The target is a DUF6673 domain-containing protein from Eubacteriales.

Target sequence: MLKVNGLELGFDITAPDDLHRYLDAAKAMDEAAASAPPLPKAEALSTREGLQAYTAYIEGQCKLLTDFVDNAFGDGTCNALLGPKTSLSGLMDVVAALREAVAAQGQQAGERIAAYMPNRATQGEK

Starting nanobody, numbered sequentially along the chain: QLQLQESGPGLVKPSETLSLTCTVSGGPIFSFLSASSWIRQPPGKGLEWIGHILSDGSTYYNPSLENRVTISVDTSKNQFSLKLSSVTAADTAVYYCARAVLLYEGLIYIYYRGQGTLVTVSS

Predicted complex (target, then binder):
């Protein structure tokens, strides 16, 4: 189980299907980000076209992050972690929290695996 | 499509500093999850993780190398670099830059890797 923002998610880094789903979702997000239009320059924001481009950029980035969360952890996960209001800053915080929680779970898993390795002298040795 | 290319000298004298640069094209140098990473493969051995840098500037280094390694970024050139000081023959390896996800300290999953560049440490 993975704990994020007070919620428990059914993610286990030692489960191959969960790991593959996480990695595939992360790769898809990187690929989508690489093809996304760039942020409009500040000068463009004084025009209607520039403001429309900015809004589309924000919407696109929000979609990238929402899709990552739900693809990696299951439909509805992003809404449960963020709530009903979508903002890019909120989504960035959710993704950072998920990344940190996955890394912490991976650390614990690695320590458990090392404890079962042959020729270990004692538990807790560094 | 994202591409990574290593550049730098192929020969370094013992006690000097190994310096490599990775140029990233076809996409941004950082992402929310992926790290800009350096790995190496000594002749006849497996891959060894050297370290990585995240978008917030955080660096993480292999504990066996950490006192000799610096990873840095030049965002204006979309490049990141490796400096490994006080090299010996044991540092001879094929060096790769990579885009990877950190799963556990010292364990990464590589999405993209450069072709690699051989660096030989020799008098």
């Amino acid at each position: 189980m993975l704990k994020v923002n007070g919620l428990e998610l059914g993610f286990d880094i030692t489960a191959p299907d969960d790991l593959h789903r996480y990695l595939d979702a992360a790769k898809a997000m990187d690929e989508a980000a690489a093809s996304a239009p760039p942020l409009p320059k500040a000068e463009a924001l004084s025009t209607r076209e520039g403001l429309q481009a900015y809004t589309a950029y924000i919407e696109g980035q929000c979609k990238l992050l929402t899709d990552f969360v739900d693809n990696a952890f299951g439909d509805g996960t992003c809404n449960a972690l963020l709530g009903p209001k979508t903002s890019l800053s909120g989504l960035m915080d959710v993704v950072a929290a998920l990344r940190e929680a996955v890394a912490a779970q991976g650390q614990q898993a690695g320590e458990r695996i090392a404890a079962y390795m042959p020729n270990r002298a004692t538990q807790g040795e560094k | 499509q994202l591409q990574l290319q290593e550049s730098g000298p192929g020969l370094v004298k013992p006690s000097e500093t190994l310096s490599l640069t990775c140029t990233v094209s076809g996409g941004p140098i950082f992402s929310f999850l992926s790290a800009s990473s350096w790995i190496r493969q000594p002749p006849g051995k497996g891959l060894e993780w050297i370290g990585h840098i995240l978008s917030d500037g955080s660096t993480y280094y292999n504990p066996s190398l950490e006192n000799r390694v610096t990873i840095s970024v030049d965002t204006s050139k979309n490049q990141f670099s490796l400096k490994l000081s006080s090299v010996t023959a044991a540092d001879t390896a094929v060096y790769y830059c990579a885009r990877a996800v950190l799963l556990y300290e010292g364990l990464i999953y590589i999405y993209y890797r450069g072709q690699g560049t051989l660096v030989t440490v020799s008098s």

All structures and binding outcomes here are computational estimates, and none has been measured.

## Candidate 1

I'd call tyrosine in place of the binder's Leu103, with phenylalanine in place of Tyr104, a predicted loser for binding. In the parent sequence, these CDR3 residues rest against the target, Leu103 on Leu19 and Tyr104 on Gly106 and Gln107. The candidate has no reliable pose, and neither substitution can be blamed alone.

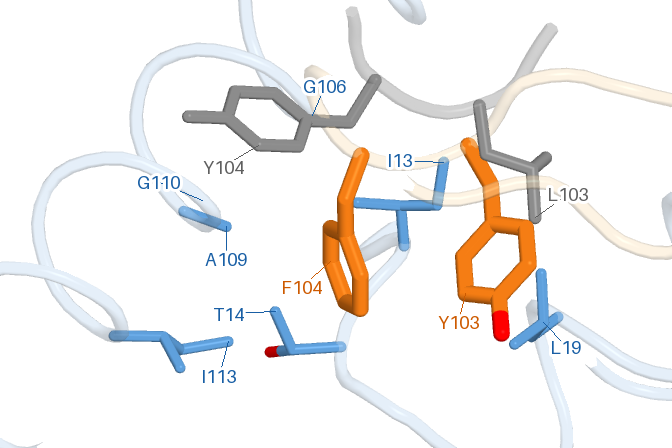
Tyrosine at 103 and phenylalanine at 104 near target Leu19 and Gly106, with old side chains gray, new ones orange and target residues blue. Throughout, dashed lines are the polar contacts of just the one model drawn; the text goes by what most predictions agree on, which may be fewer bonds.

## Candidate 2

The predicted affinity class for aspartate in place of the binder's Tyr111 is compromised. The tyrosine lies against target Ala26 and Lys27, whereas the candidate cannot be placed confidently. A short, charged side chain probably covers that patch poorly.

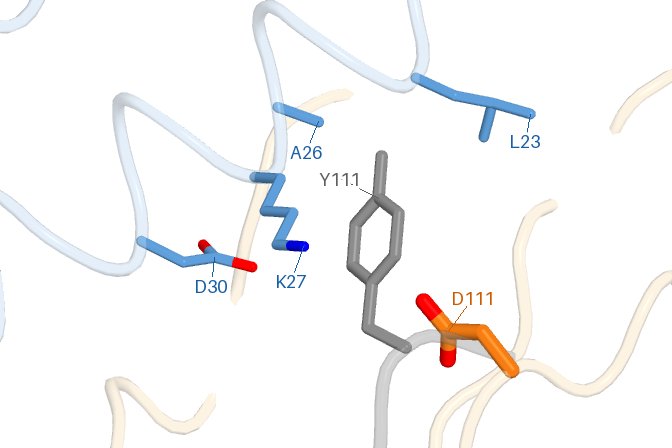
Aspartate in place of Tyr111, near target Ala26 and Lys27.

## Candidate 3

For histidine in place of the binder's Arg99 and proline in place of Glu105, the computed annotation is affinity-reducing. The arginine only grazes target Asp30, and the glutamate has no lasting target contact. No dependable pose emerges, and those sparse contacts don't explain the loss.

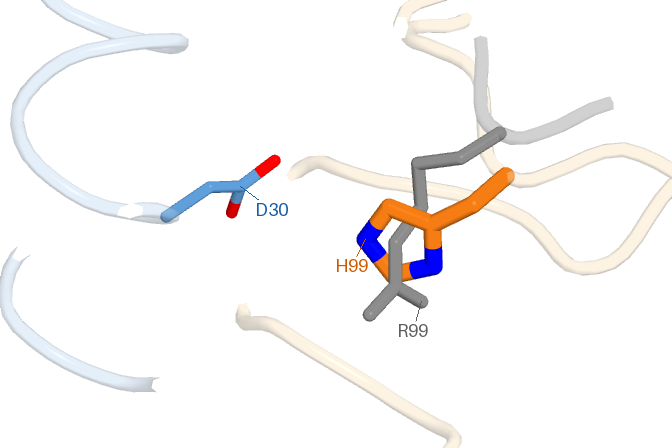
Histidine in place of binder Arg99, near target Asp30.

## Candidate 4

With glycine in place of Ser34 and isoleucine in place of Leu103, the binder is expected to bind about as before. Position 34 loses a faint touch on target Asp30, position 103 trades target Leu19 for Ile13 and Leu23, and binder Tyr109 gains target Lys126. These changes may balance out, and neither substitution is kept.

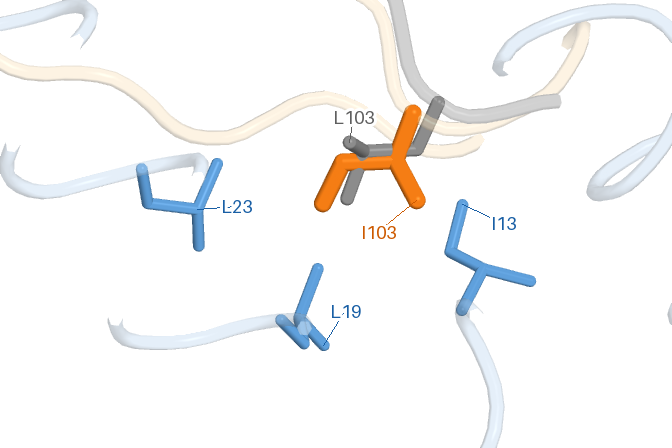
Isoleucine in place of Leu103, near target Ile13, Leu19 and Leu23.

## Candidate 5

Here's the takeaway for valine in place of the binder's Leu33: predicted binding improves. This CDR1 leucine contacts target Ala26, Met29, Phe68, Val95 and Arg99. Valine keeps Ala26, Met29 and Phe68, and the pose shifts, so a smaller hydrophobic group may let the loop settle better against the helices. Val33 joins the parent sequence.

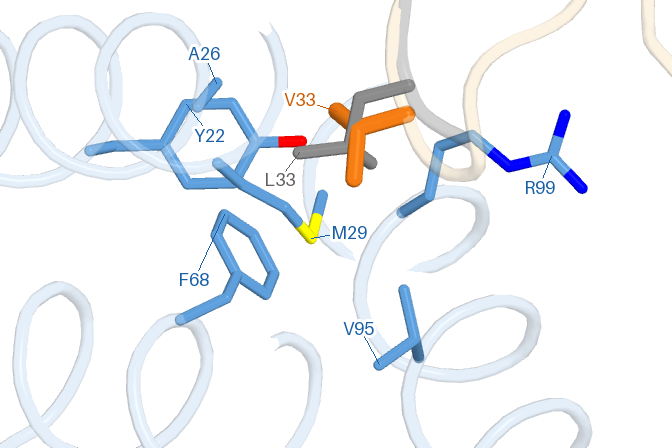
Valine in place of Leu33, among target Ala26, Met29, Phe68, Val95 and Arg99.

## Candidate 6

With aspartate in place of the binder's Tyr109, modelled affinity stands below that of the parent sequence. The ring leans on target Leu23, and the candidate finds no convincing pose. A carboxylate is presumably a poor partner for leucine.

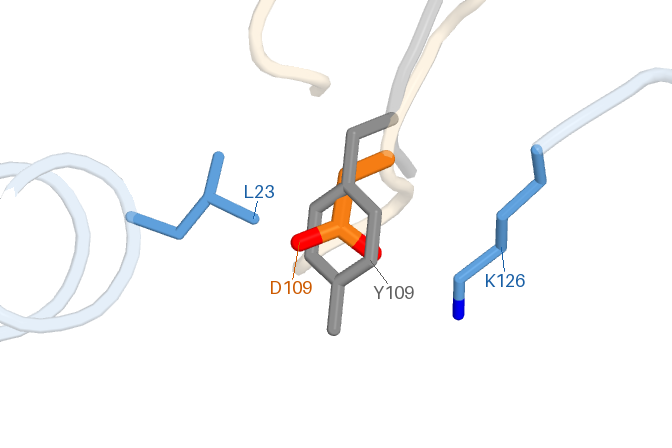
Aspartate in place of Tyr109, near target Leu23 and Lys126.

## Candidate 7

I'd call tryptophan in place of the binder's Phe32, with tyrosine in place of its Arg99, a loser for predicted binding. In the parent sequence, Phe32 nestles against target Met29, Leu65 and Met92, and the arginine now forms a salt bridge with target Asp30. The candidate's placement is uncertain; crowding, the lost charge or both could be responsible.

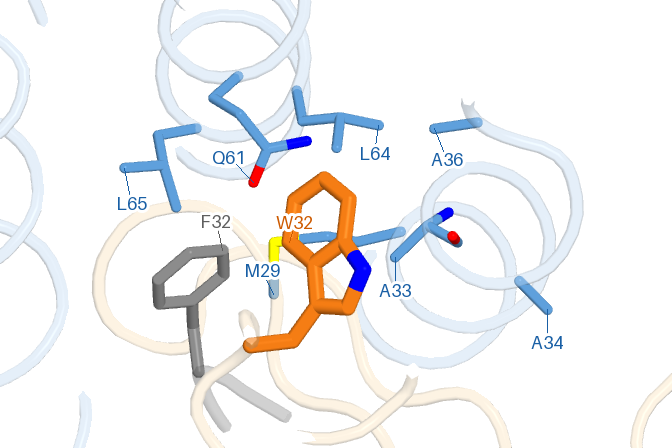
Tryptophan in place of Phe32, laid onto the earlier pose near target Met29 and Leu65.

## Candidate 8

For phenylalanine in place of the binder's Tyr104, the computed affinity class is essentially unaltered. The pose shifts, and the ring keeps target Gly106 but loses Gln107. The hydroxyl seems dispensable, which casts suspicion on Tyr103 in the first candidate, although its parent sequence differs. The substitution is not kept.

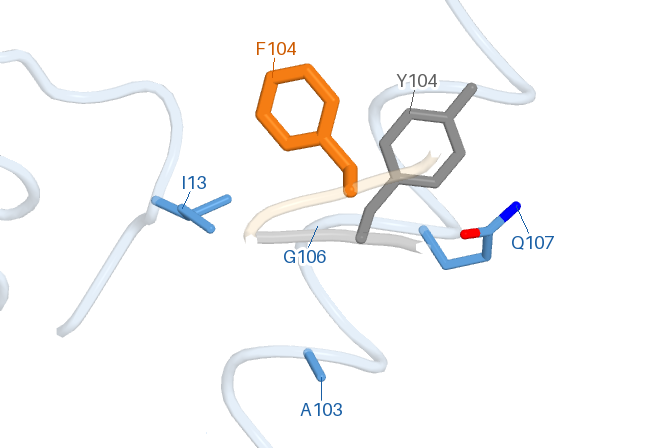
Phenylalanine in place of Tyr104, near target Gly106 and Gln107.

## Candidate 9

Asparagine in place of the binder's Glu105 is annotated as affinity-neutral in the prediction. A glancing contact with target Gln107 becomes a backbone hydrogen bond, while binder Val33 gains target Tyr22 and binder Leu103 gains target Ile13. Added contacts need not make a better design, and the parent sequence stays.

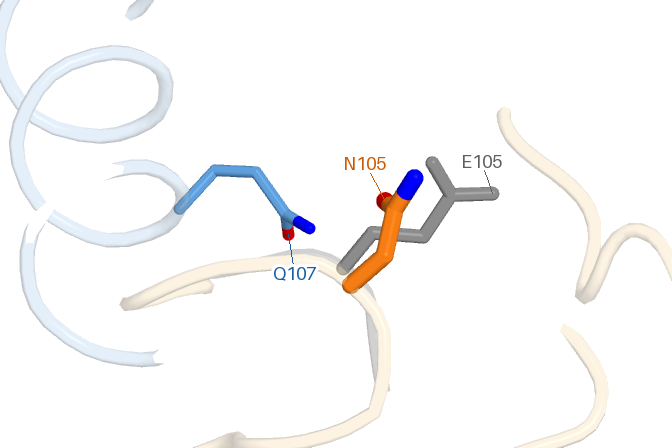
Asparagine in place of Glu105, near target Gln107.

## Candidate 10

With phenylalanine in place of Tyr109 and arginine in place of Tyr112, the binder is predicted to bind less avidly. Tyr109 sits on target Leu23, while Tyr112 only brushes target Lys27 and Glu31. Without a trustworthy new pose, the contacts can't tell us whether the missing hydroxyl or the added charge matters.

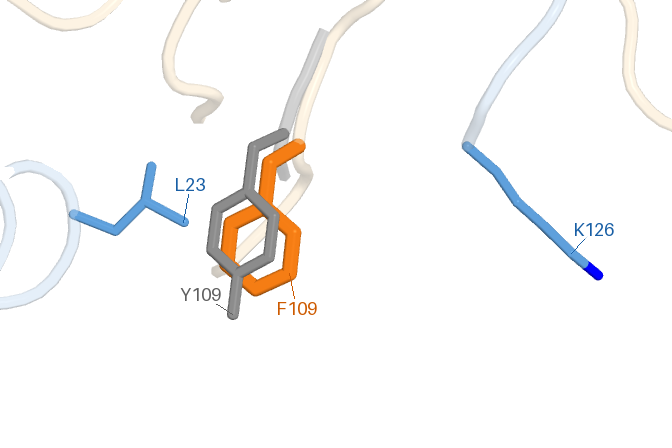
Phenylalanine in place of Tyr109, near target Leu23 and Lys126.

## Candidate 11

The takeaway for histidine in place of the binder's Ser31 is that modelled binding deteriorates. Serine hydrogen-bonds to target Asp30, and the candidate has no clear pose. The bulkier ring may be unable to reproduce that close polar fit.

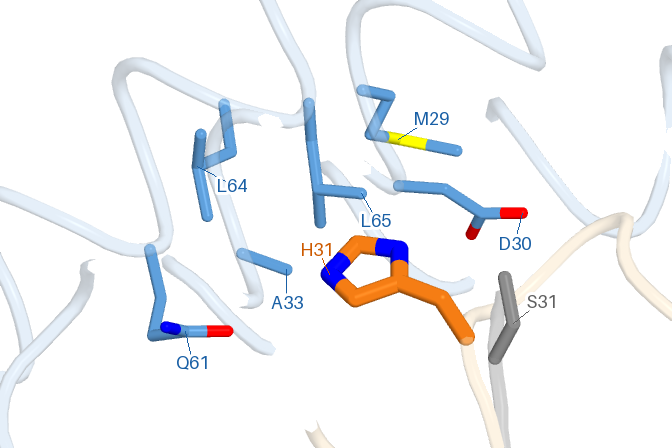
Histidine in place of Ser31, near target Met29, Asp30 and Ala33.

## Candidate 12

With glutamate in place of the binder's Val33, predicted affinity stands far below that of the parent sequence. Valine tucks against target Ala26, Met29 and Phe68, while glutamate yields no credible pose. Burying a charge among these nonpolar residues is probably very costly.

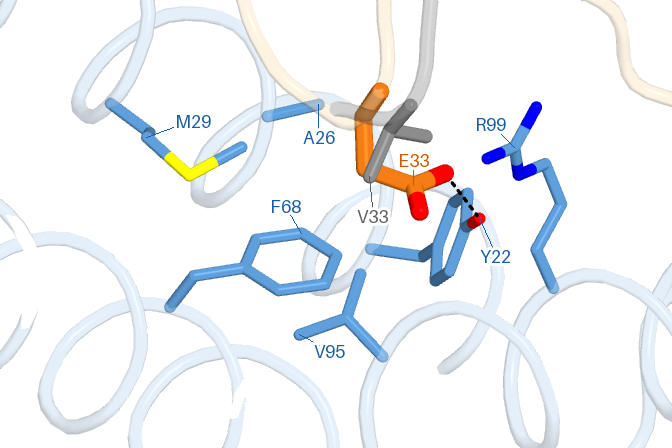
Glutamate in place of Val33, among target Ala26, Met29 and Phe68.

## Candidate 13

I'd call asparagine in place of the binder's Arg99, with serine in place of Tyr111, a heavy loser for computed binding. The arginine pairs with target Asp30, while the tyrosine covers target Ala26 and Lys27 and hydrogen-bonds to the backbone of Leu23. The new pose is unresolved, and losing charge and nonpolar surface could both contribute.

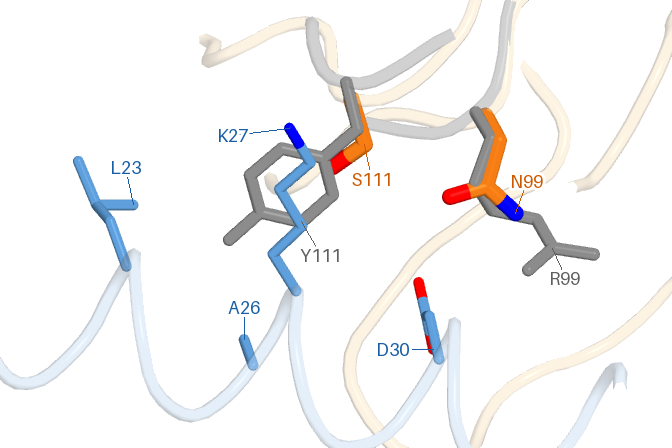
Asparagine at 99 and serine at 111, laid onto the earlier pose near target Leu23, Ala26, Lys27 and Asp30.

## Candidate 14

For glycine in place of the binder's Tyr104, the predicted affinity class is improved. Where the ring presses on target Gly106 and Gln107, glycine merely skims them and Ala103, and binder Leu103 gains target Ile13. Less bulk or a freer backbone may help the loop seat itself. Gly104 is carried forward.

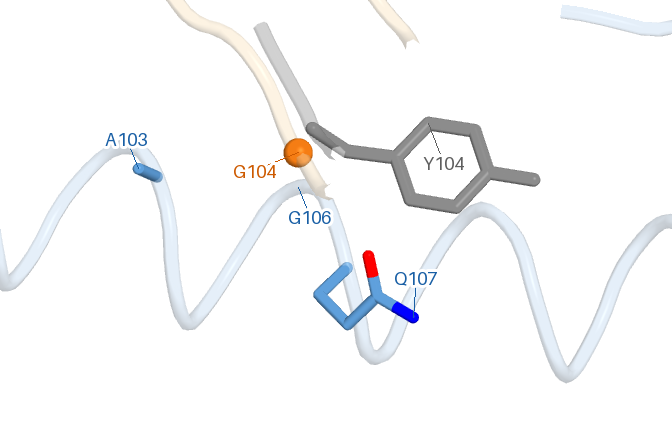
Glycine in place of Tyr104, near target Ala103, Gly106 and Gln107.

## Candidate 15

For aspartate in place of the binder's Phe32 and asparagine in place of Glu105, the modelled annotation is strongly affinity-reducing. Phe32 fits against target Met29, Leu65 and Met92, with a backbone hydrogen bond to the target's Arg99; Glu105 has a backbone hydrogen bond to target Gln107. No reliable pose remains. Since Asn105 alone is neutral in an earlier parent sequence, the likelier culprit is the charge at hydrophobic position 32.

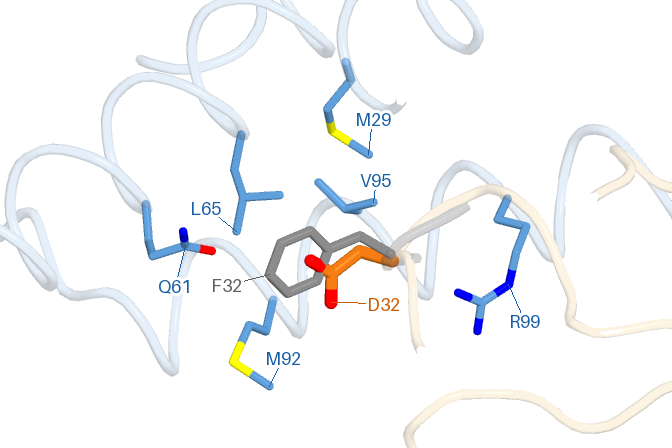
Aspartate in place of Phe32, near target Met29, Leu65 and Met92.

## Candidate 16

With glycine in place of its Arg99, the binder is expected to bind far less avidly. Glycine cannot form the salt bridge to target Asp30, and the complex becomes uncertain. This lone substitution is our best evidence that the charge pair matters, though added flexibility could also hurt.

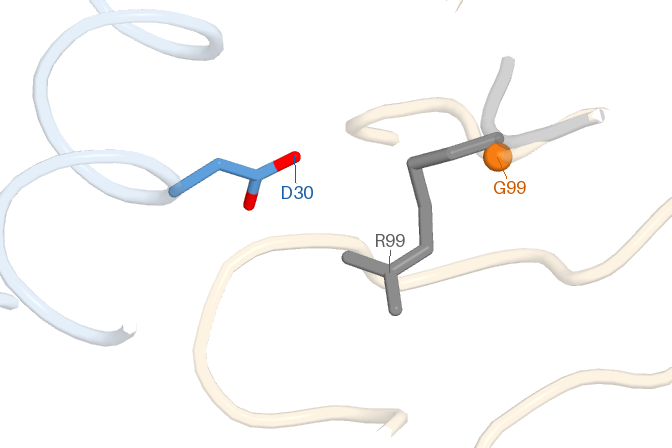
Glycine in place of binder Arg99, laid onto the earlier pose near target Asp30.

## Candidate 17

Here's the takeaway for phenylalanine in place of the binder's Ile108 and leucine in place of Tyr111: predicted binding improves greatly. Position 108 goes from no stable contact to lightly touching target Gln123 and Gly124. Leu111 keeps target Ala26 and Lys27 but gives up the tyrosine's packing and hydrogen bond with Leu23. These contacts don't explain so large a gain, and neither substitution earns the credit alone. Both enter the parent sequence.

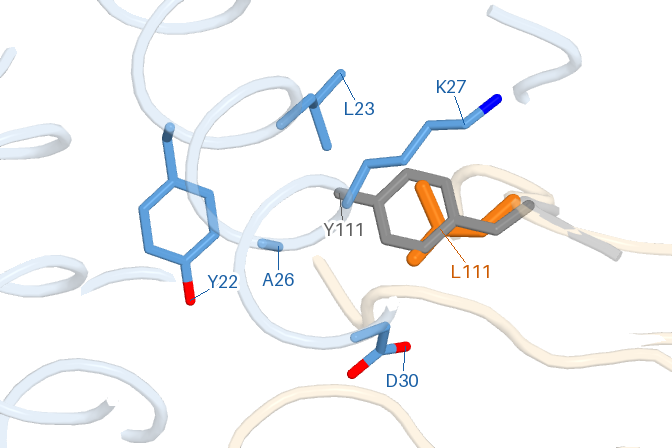
Leucine in place of Tyr111, near target Leu23, Ala26 and Lys27.

## Candidate 18

With threonine in place of the binder's Gly106, computed affinity stands below that of the parent sequence. A faint contact moves from target Gln123 to Gln107, and binder Glu105 gains a hydrogen bond to Gln107. The contacts don't account for the loss; perhaps the loop needs glycine's flexibility, which the parent sequence retains.

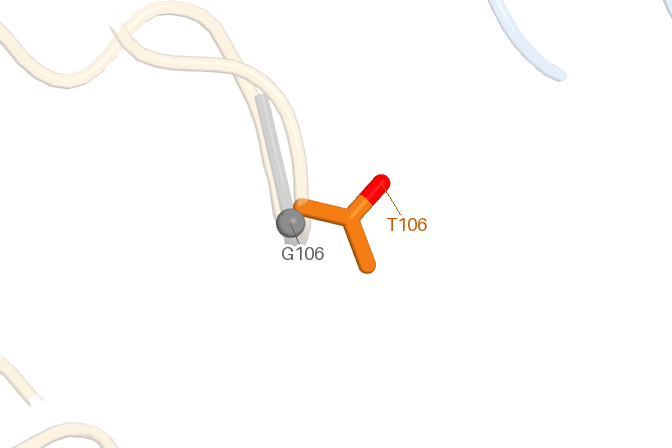
Threonine in place of Gly106, with no target residue close enough to draw.

## What this target wants

The best design carries Val33, Gly104, Phe108 and Leu111. It is predicted to bind far better than the starting nanobody, with moderate confidence in its interface.

Final sequence: QLQLQESGPGLVKPSETLSLTCTVSGGPIFSFVSASSWIRQPPGKGLEWIGHILSDGSTYYNPSLENRVTISVDTSKNQFSLKLSSVTAADTAVYYCARAVLLGEGLFYILYRGQGTLVTVSS

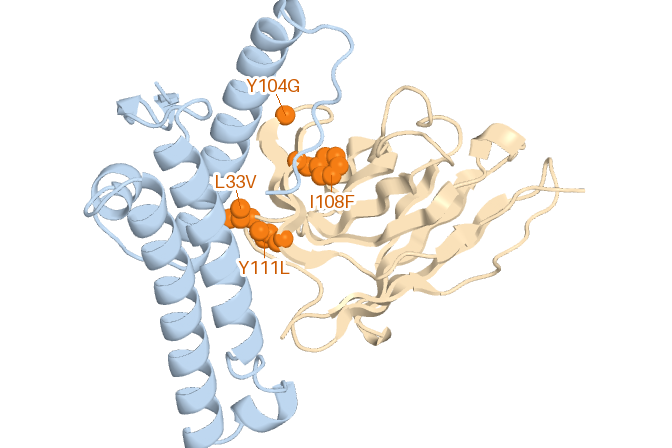
The final complex, with the target pale blue, the binder pale orange and side chains that differ from the start as orange spheres.

The predictions favor a hydrophobic CDR1 anchor, with phenylalanine at binder position 32 against target Met29, Leu65 and Met92, and compact valine at 33 against Met29 and Phe68. Next to it, target Asp30 is served by hydrogen bonds from binder Ser31 and Ser34 and a salt bridge from binder Arg99.

In CDR3, they favor nonpolar coverage: binder Leu103 on target Ile13, Leu19 and Tyr22, binder Tyr109 on target Leu23 and Lys126, and binder Leu111, accompanied by Phe108, on target Ala26 and Lys27. Glycine is preferred at binder positions 104 and 106.

They argue against acidic side chains at binder positions 33, 109, 111 and probably 32, against histidine's bulk at 31, and against giving up the binder's Arg99.